# Variants of an antibody Fv against a DUF1330 protein

The target is a bacterial DUF1330 domain-containing protein: MAVDPQHTDVERFMREDPGGPVVILNLVRFKEGGRASYEAYASAVMPFIQKVGAQPLYAGDGSTALVADPGQTWDAVLLVRYPSRAAFLQMVADPEYQHIAHLRTEALQEAVLQATTPWATSPEP

The starting antibody Fv: VH: EVQLVESGAEVKKPGSSVKVSCKASGDSFRRYVISWVRQAPGQGLEWMGGILALLDTTNYAQKFQGRVTITADESTSTAYMELSSLRSEDTAVYYCARLLDQNLFSPDDDDERDVWGQGTTVTVSS VL: QSALTQPASVSGSLGQSVTISCTGSSSDNGGYGRFSWYQQHPGKAPNLMIYDTTRQSGVSNRFSGSKSGNTASLTISGLQAEDEADYYCSSSSSSGNLVFGGGTKLTVL

Here is the predicted structure of the unmutated complex.
Amino acid sequence: MAVDPQHTDVERFMREDPGGPVVILNLVRFKEGGRASYEAYASAVMPFIQKVGAQPLYAGDGSTALVADPGQTWDAVLLVRYPSRAAFLQMVADPEYQHIAHLRTEALQEAVLQATTPWATSPEP
Amino acid sequence: EVQLVESGAEVKKPGSSVKVSCKASGDSFRRYVISWVRQAPGQGLEWMGGILALLDTTNYAQKFQGRVTITADESTSTAYMELSSLRSEDTAVYYCARLLDQNLFSPDDDDERDVWGQGTTVTVSS
Amino acid sequence: QSALTQPASVSGSLGQSVTISCTGSSSDNGGYGRFSWYQQHPGKAPNLMIYDTTRQSGVSNRFSGSKSGNTASLTISGLQAEDEADYYCSSSSSSGNLVFGGGTKLTVL
């Protein structure tokens, strides 16, 4: 299972861009011993997030699942707002970001990385 | 299966420019970084730069910054490398390559591999 | 600029093992990055043998790669005549440029 975006998914992500800010949901499950590598990534990625004008909105450990089928529980949940889908891809394309990206890849057994669009009347998350 | 086919050998005079083409077959051209690597006679490998058409991003090795231009034409699935102000030390074999190390994203297929062109010999002589 | 240092040459007898080292000049160059190993026979394009520590499809299990800190190693066991070639390591620098080592000529005695 890929834990990083695949080429065709990135192409679709760009094609389906409605414009404007995007909040990207991260659901992650660690490999055995992978939490340390993910925490190293989370620390190292902050300058890149800041460089593209993104803002972490939430990060927390997964806890009790009140409604979930087997396999629908996660070790961590993160929300990051990017000013645009292009800003996210600019971060990923940064060669210096690519140098640390392996810390995330090596940490994860499963992941969801999903774009969301805020409801028109909802508060900013 | 992806193949990279380069343009033919070139003989150039000092001070001129050369433009080598690299046509991709098989998979979608735009989704992969196409890199250029050269090798002078009896010398090692030098990465010159690469282009990812999907994101319109180009990255150049510092040594070649200002002299090399890498472009892509998605309609023909062809990448180009142009090297200007040629000198005799630019005599080399120029490879285009799709390198695993340069992928920004996960392979769509578990069996993705390096793909190298056959190489284009550029000779710079007076 | 980051550099990858390889010995200029190594040699070994048929059936023996050799190890080729590749050392980054700073932790940037190899601290978080991956090392790749290429084999090149005369007149041919380089062939990727090892990506990080993963042997590529079709590559003999006599080839193995390892990494410790900023140093990667390619080990070739059971040397055969066809292993005589130039070997290059590569890695991305902290600025994201791909860098090749200077190459190691392997001579099989």
């Amino acid at each position: 299972m890929a834990v990083d975006p695949q080429h065709t998914d990135v192409e679709r992500f760009m094609r389906e861009d409605p414009g404007g800010p995007v909040v990207i949901l991260n659901l992650v499950r660690f490999k055995e011993g992978g939490r340390a590598s993910y925490e190293a990534y989370a620390s190292a990625v902050m300058p890149f997030i800041q460089k593209v004008g993104a803002q972490p909105l939430y990060a927390g450990d997964g806890s009790t699942a009140l409604v979930a089928d087997p396999g629908q529980t996660w070790d961590a949940v993160l929300l990051v707002r990017y000013p645009s889908r292009a800003a996210f891809l600019q971060m990923v394309a940064d060669p210096e970001y690519q140098h640390i990206a392996h810390l995330r890849t090596e940490a994860l057994q499963e992941a969801v990385l999903q774009a969301t669009t805020p409801w028109a009347t909802s508060p900013e998350p | 299966e992806v193949q990279l086919v380069e343009s033919g050998a070139e003989v150039k005079k000092p001070g001129s420019s050369v433009k080598v083409s690299c046509k991709a077959s098989g998979d979608s051209f735009r989704r992969y970084v196409i890199s250029w690597v050269r090798q002078a006679p009896g010398q090692g490998l030098e990465w010159m730069g690469g282009i990812l058409a999907l994101l319109d991003t180009t990255n150049y090795a510092q040594k070649f910054q200002g002299r090399v231009t890498i472009t892509a034409d998605e309609s023909t699935s062809t990448a180009y490398m142009e090297l200007s102000s040629l000198r005799s030390e630019d005599t080399a074999v120029y490879y285009c390559a799709r390198l695993l190390d340069q992928n920004l994203f996960s392979p769509d297929d578990d069996d993705e591999r390096d793909v190298w062109g056959q190489g284009t010999t550029v000779t710079v002589s007076s | 600029q980051s550099a990858l240092t390889q010995p200029a040459s190594v040699s070994g007898s048929l059936g023996q093992s050799v190890t080729i080292s590749c050392t980054g000049s700073s932790s940037d160059n190899g601290g978080y990055g991956r090392f790749s190993w290429y084999q090149q026979h005369p007149g041919k394009a380089p062939n990727l043998m090892i990506y990080d520590t993963t042997r590529q499809s079709g590559v003999s299990n006599r080839f193995s790669g390892s990494k410790s800190g900023n140093t990667a190693s390619l080990t070739i066991s059971g040397l055969q005549a066809e292993d005589e070639a130039d070997y290059y390591c590569s890695s991305s620098s902290s600025s994201g440029n791909l860098v090749f080592g200077g190459g190691t000529k392997l001579t099989v005695l």

All structures and binding effects here are model predictions, and experiments might show something different.

Round 1. The change H:Phe105Tyr in CDR-H3 ranks far worse than the start (H: and L: mark the heavy and light chains, target residues have no prefix, and each chain is numbered sequentially). The phenylalanine nestles among Pro5, His7, Val10, Leu89 and Val92, whereas the tyrosine variant has no reliable predicted placement. The added hydroxyl probably lacks room or a hydrogen-bond partner in this largely nonpolar pocket. Phenylalanine stays.

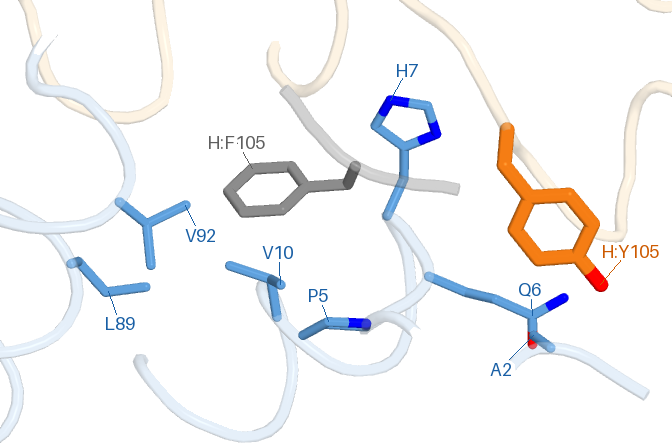
H:Phe105Tyr is laid onto the earlier pose, with the old side chain gray, the new one orange, and target residues including Pro5, His7, Val10, Leu89 and Val92 blue. Here and below, any dashes link polar atoms that lie close in one sampled model; the text counts only contacts that most of the models share.

Round 2. With H:Pro107Lys, also in CDR-H3, predicted binding is much weaker. The proline only grazes Gln6 and His7, yet with lysine the model cannot settle on a complex. Such light contact hardly explains the loss, so proline's rigid ring may matter more for holding the loop in shape. The change is dropped.

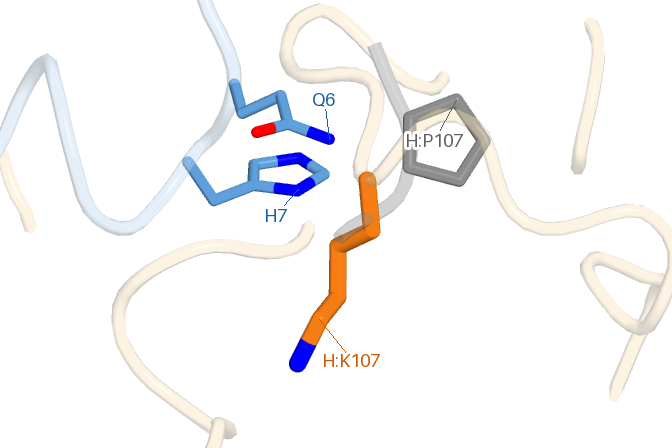
H:Pro107Lys is overlaid on the earlier pose beside target Gln6 and His7.

Round 3. L:Ser93Asp, in CDR-L3, is predicted to be neutral. The serine brushes His99, and the aspartate forms a backbone hydrogen bond with it. A new hydrogen bond need not bring a net gain, perhaps because the groups involved give up similar bonds to water. The start remains the best design so far.

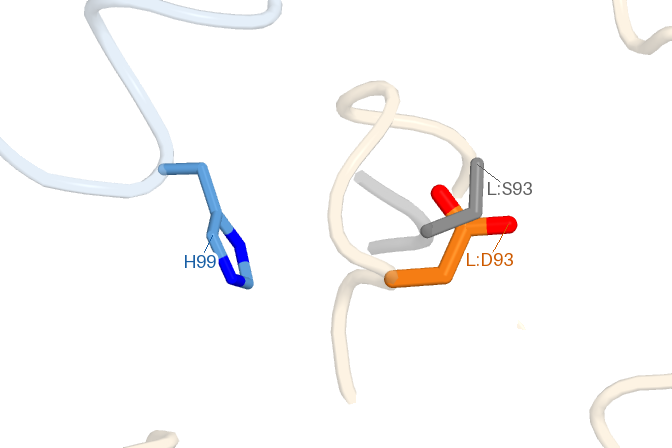
L:Ser93Asp is shown with target His99.

Round 4. L:Gly96Ile, in the same loop, is far inferior by the score. The glycine lies just within reach of Pro95, and the isoleucine variant cannot be placed with confidence. A branched side chain may crowd the target here, or the loop may need a backbone shape that glycine adopts easily. Glycine is kept.

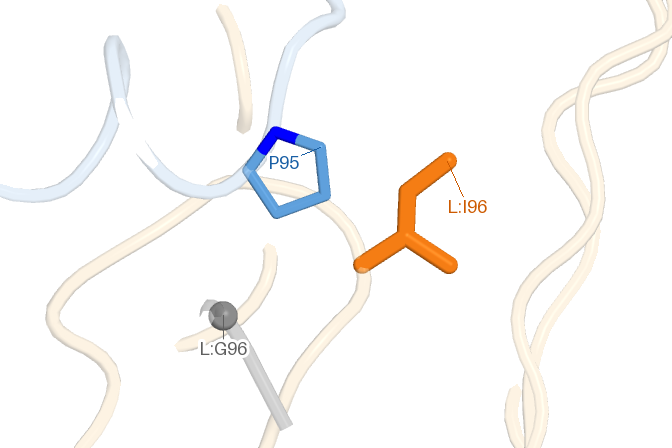
L:Gly96Ile is superimposed on the earlier pose next to target Pro95.

Round 5. Predicted affinity is much lower with H:Asn103Val in CDR-H3. The asparagine makes only glancing contact with His7 and Gln98, while the valine variant yields no dependable complex. Valine is nonpolar and branches close to the backbone, so it may remove a useful polar group or distort the loop. It is not carried forward.

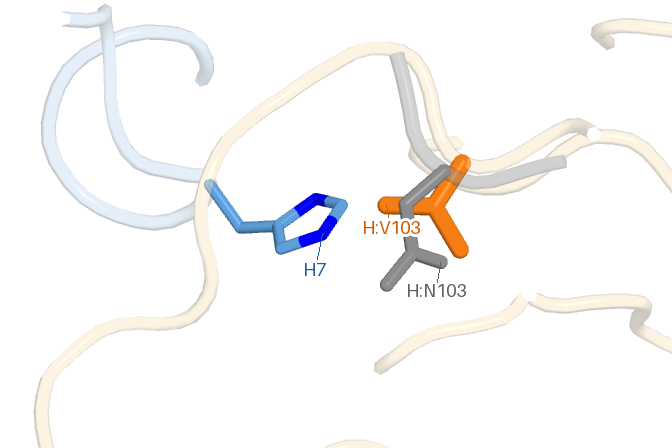
H:Asn103Val is shown beside target His7.

Round 6. H:Phe105Lys is predicted to be strongly deleterious. It removes the ring that rests against Pro5, His7, Val10, Leu89 and Val92, and the binding arrangement becomes uncertain. A flexible chain is probably a poor substitute for that broad surface, and burying a charge among hydrophobic residues is generally costly. Phenylalanine is retained.

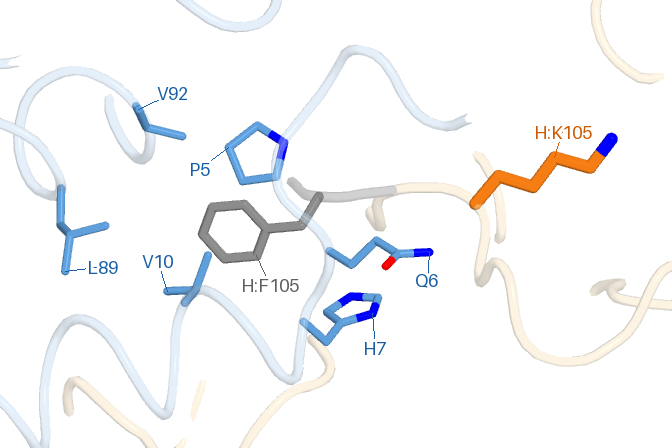
H:Phe105Lys is laid onto the earlier pose among target Pro5, His7, Val10, Leu89 and Val92.

Round 7. The CDR-H3 change H:Asp108Pro ranks far worse. The aspartate hydrogen-bonds to Thr8, and no trustworthy complex emerges for the variant. Proline has no side-chain group to accept that bond and also restricts the backbone, either of which could account for the loss. Aspartate stays.

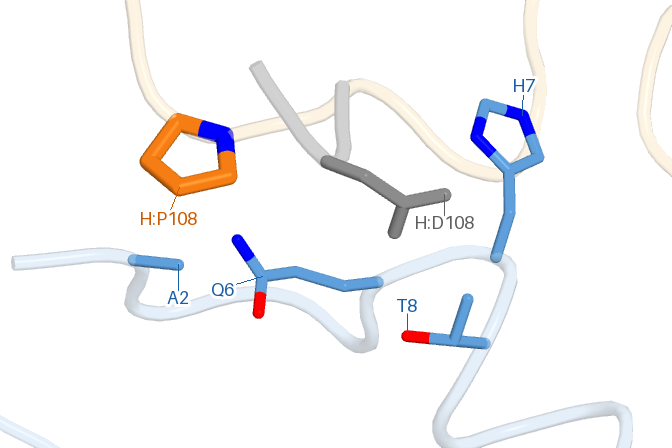
H:Asp108Pro is overlaid on the earlier pose near target Gln6, His7 and Thr8.

Round 8. Predicted binding is much weaker with H:Phe105Leu, which is set aside. Leucine is hydrophobic, like the Val10, Leu89 and Val92 side chains around the original ring, but the variant has no clear placement. Together with tyrosine and lysine, this suggests that the pocket selects for the size and flat shape of an unsubstituted aromatic ring.

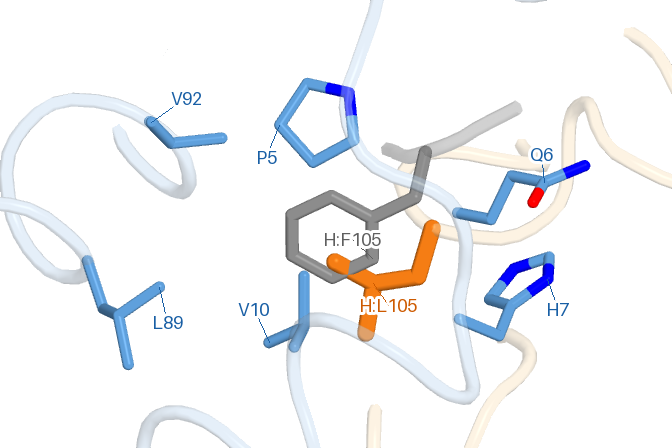
H:Phe105Leu is superimposed on the earlier pose with target Pro5, His7, Val10, Leu89 and Val92.

Round 9. H:Leu104Pro, in CDR-H3, is superior by the score and becomes the best design so far. Proline keeps leucine's packing against Ala93 and Gln98 and adds a backbone hydrogen bond with Gln98, possibly by holding the loop in a suitable shape. The wider interface shifts too: H:Leu55 gains Gln90 and loses Met14, H:Phe105 loses its packing with Pro5, and the salt bridge from H:Arg30 to Glu11 disappears. A design can thus improve while shedding contacts.

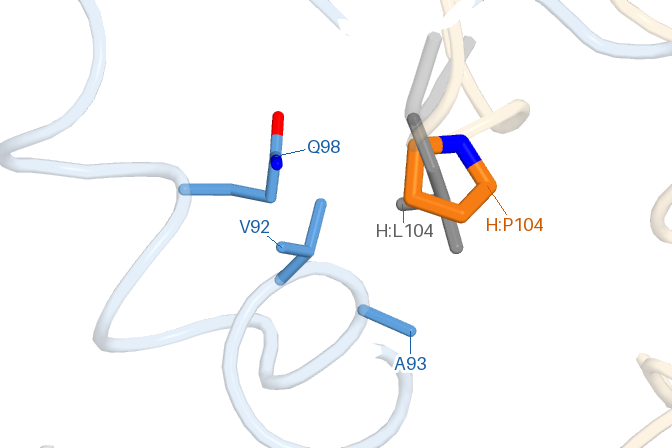
H:Leu104Pro is shown with target Val92, Ala93 and Gln98.

Round 10. L:Asp28Glu, in CDR-L1, ranks about level with the best design so far. Neither residue touches the target consistently, so lengthening the side chain while keeping its charge presumably leaves the interface much as it is. The change is not adopted.

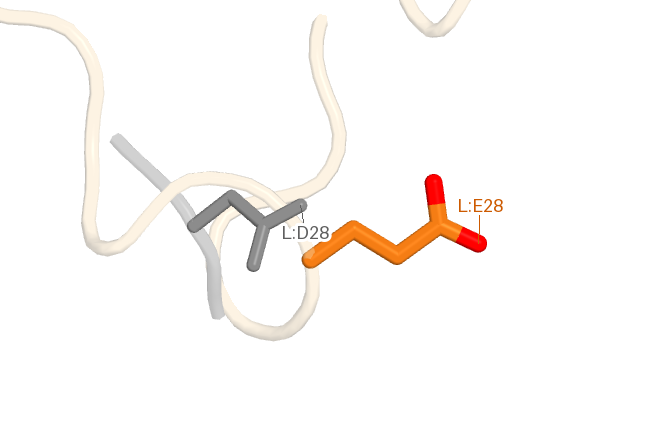
L:Asp28Glu is shown with the old binder laid onto the new pose and no target residue near enough to draw.

Round 11. Predicted affinity is higher with H:Arg31Lys in CDR-H1, and the change joins H:Leu104Pro in the best design so far. Like arginine, lysine lies against His7 and Glu11 and forms a salt bridge with Glu11. Backbone hydrogen bonding with His7 is lost here and at H:Phe105, but appears at H:Ser106. The slimmer side chain may let the loops settle better around His7 while preserving the charge pair.

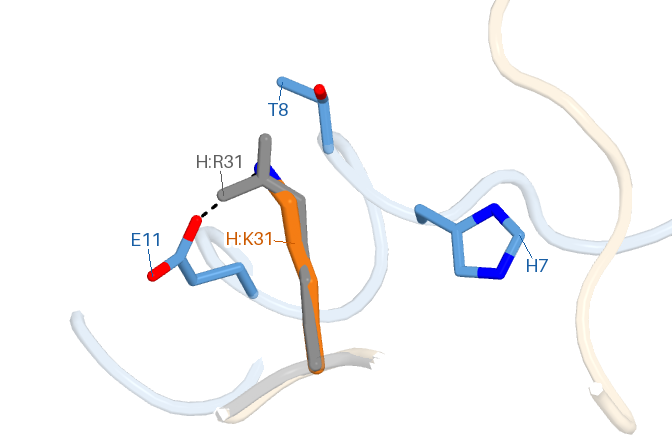
H:Arg31Lys is shown with target His7, Thr8 and Glu11.

Round 12. H:Ser28Arg, also in CDR-H1, is predicted to be highly deleterious. In the best design so far, the serine hydrogen-bonds to Glu11. Arginine could in principle pair with that glutamate, but the modelled complex is unreliable. It may be too long for the space, or add too much positive charge beside H:Arg30 and H:Lys31. Serine remains.

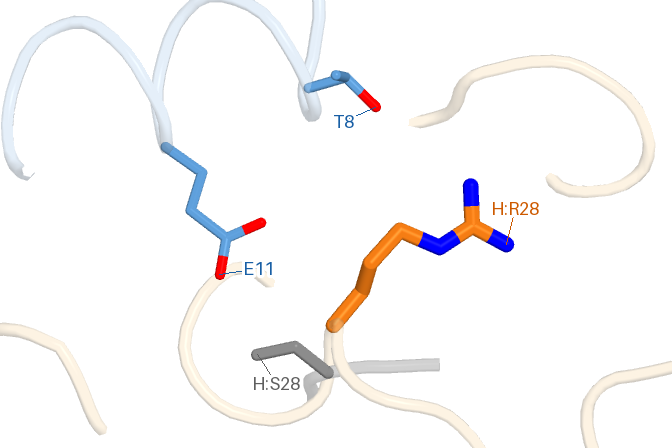
H:Ser28Arg is laid onto the earlier pose near target Thr8 and Glu11.

Round 13. The CDR-H1 variant H:Tyr32Leu is markedly inferior by the score and is discarded. The tyrosine leans against His7, and with leucine the antibody's position on the target is in doubt. An aromatic ring probably offers the histidine a flat surface that the shorter, branched leucine cannot reproduce.

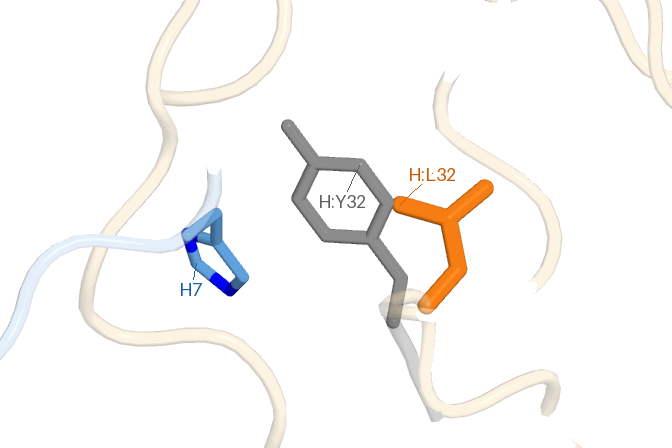
H:Tyr32Leu is overlaid on the earlier pose beside target His7.

Round 14. H:Asn103His ranks worse, so asparagine stays. In the best design so far, the asparagine packs against His7, and the replacement does the same. The contacts therefore leave the difference unexplained, although the larger ring may fit less comfortably.

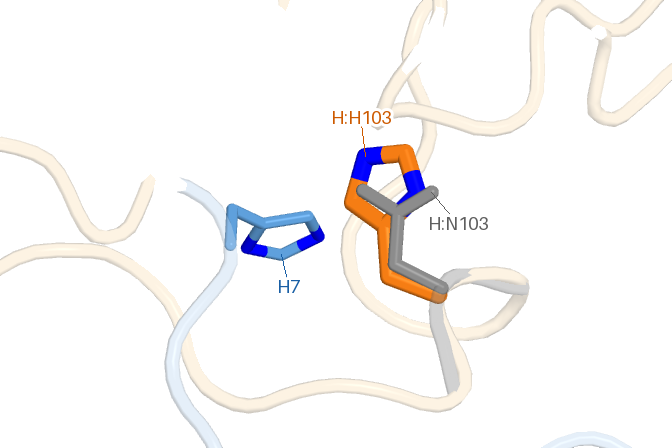
H:Asn103His is shown next to target His7.

Round 15. With H:Leu55Gly in CDR-H2, predicted affinity is far lower. The leucine covers Leu89 and Gln90 on a target helix, whereas the glycine variant finds no convincing fit. Removing the side chain likely sacrifices hydrophobic packing and may loosen the loop. Leucine is kept.

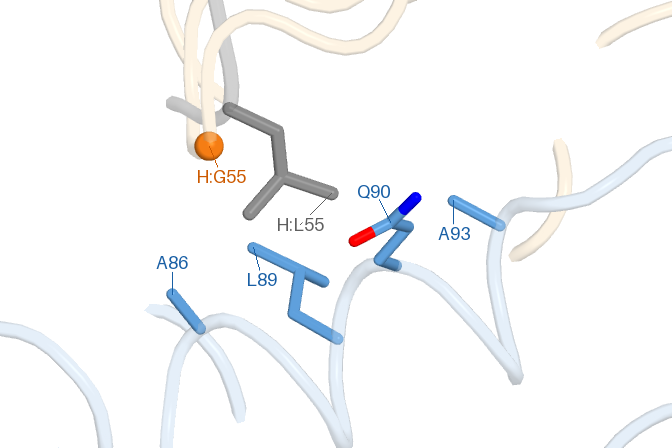
H:Leu55Gly is shown with target Ala86, Leu89, Gln90 and Ala93.

Round 16. H:Asn103Ser makes predicted binding much weaker and is dropped. Asparagine sits against His7, but the serine complex is too uncertain for its contacts to be read. Serine is polar but shorter, which suggests, alongside valine and histidine, that this position needs a particular reach and shape as well as polarity.

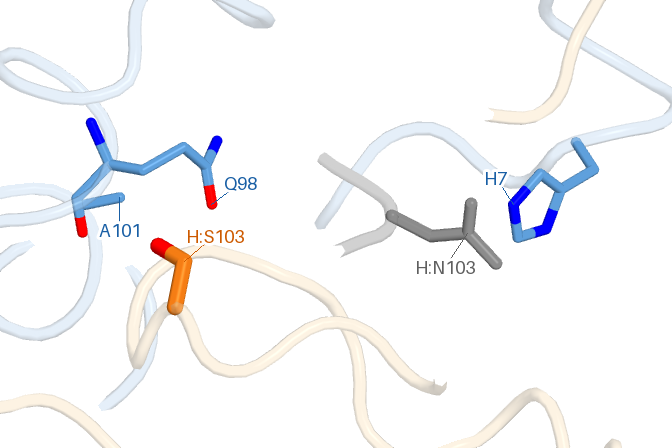
H:Asn103Ser is superimposed on the earlier pose with target His7, Gln98 and Ala101.

Round 17. H:Asn103Asp is predicted to be beneficial and is carried forward. Aspartate preserves the packing against His7 and adds a hydrogen bond to it, while H:Leu55 gains contact with Ala86. Unlike valine, histidine or serine, aspartate closely matches asparagine's shape, so it probably puts a stronger hydrogen-bond acceptor at a suitable distance from the target's histidine.

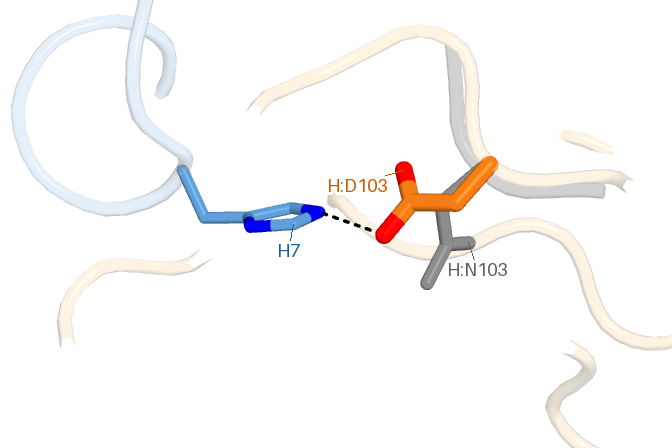
H:Asn103Asp is shown with target His7.

The best design overall combines H:Arg31Lys, H:Asn103Asp and H:Leu104Pro, has a confidently predicted interface, and ranks far better than the start: VH: EVQLVESGAEVKKPGSSVKVSCKASGDSFRKYVISWVRQAPGQGLEWMGGILALLDTTNYAQKFQGRVTITADESTSTAYMELSSLRSEDTAVYYCARLLDQDPFSPDDDDERDVWGQGTTVTVSS VL: QSALTQPASVSGSLGQSVTISCTGSSSDNGGYGRFSWYQQHPGKAPNLMIYDTTRQSGVSNRFSGSKSGNTASLTISGLQAEDEADYYCSSSSSSGNLVFGGGTKLTVL

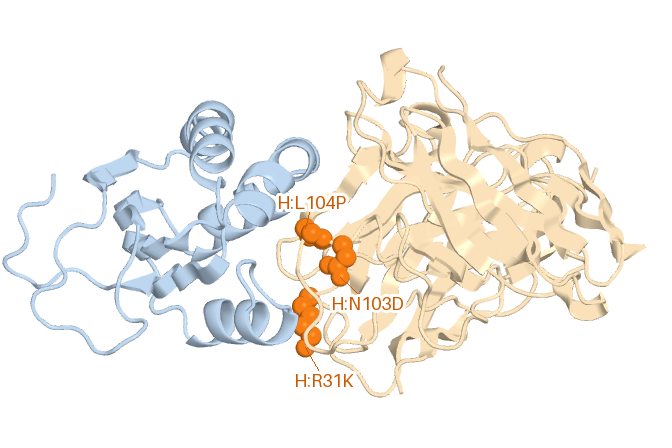
The whole final complex is shown with the target pale blue, the binder pale orange, and side chains that differ from the start as orange spheres.

The predictions favor a binder whose heavy chain surrounds His7 and fills the neighbouring hydrophobic pocket. Phenylalanine is preferred at H:105, against His7, Val10, Leu89 and Val92. Around His7, they favor an aromatic ring at H:32 and a short carboxylate at H:103, with H:Asp108 bonding to Thr8 and H:Ser106 pairing backbone to backbone with Pro5 and His7. Glu11 is best served by lysine at H:31 and a small hydrogen-bond donor at H:28. Prolines suit H:104 and H:107, probably by shaping CDR-H3, and a hydrophobic side chain at H:55 covers Ala86, Leu89 and Gln90. H:Leu54 against Met14 and L:Tyr32 against His99 complete the interface, though neither is varied here.

The predictions disfavor even conservative replacements of H:Phe105, departures from the shape shared by asparagine and aspartate at H:103, and the loss of the H:32 ring or the H:55 side chain. They also argue against bulky residues at H:28 and L:96, lysine at H:107 and proline at H:108. The acidic replacements at L:28 and L:93 make little predicted difference.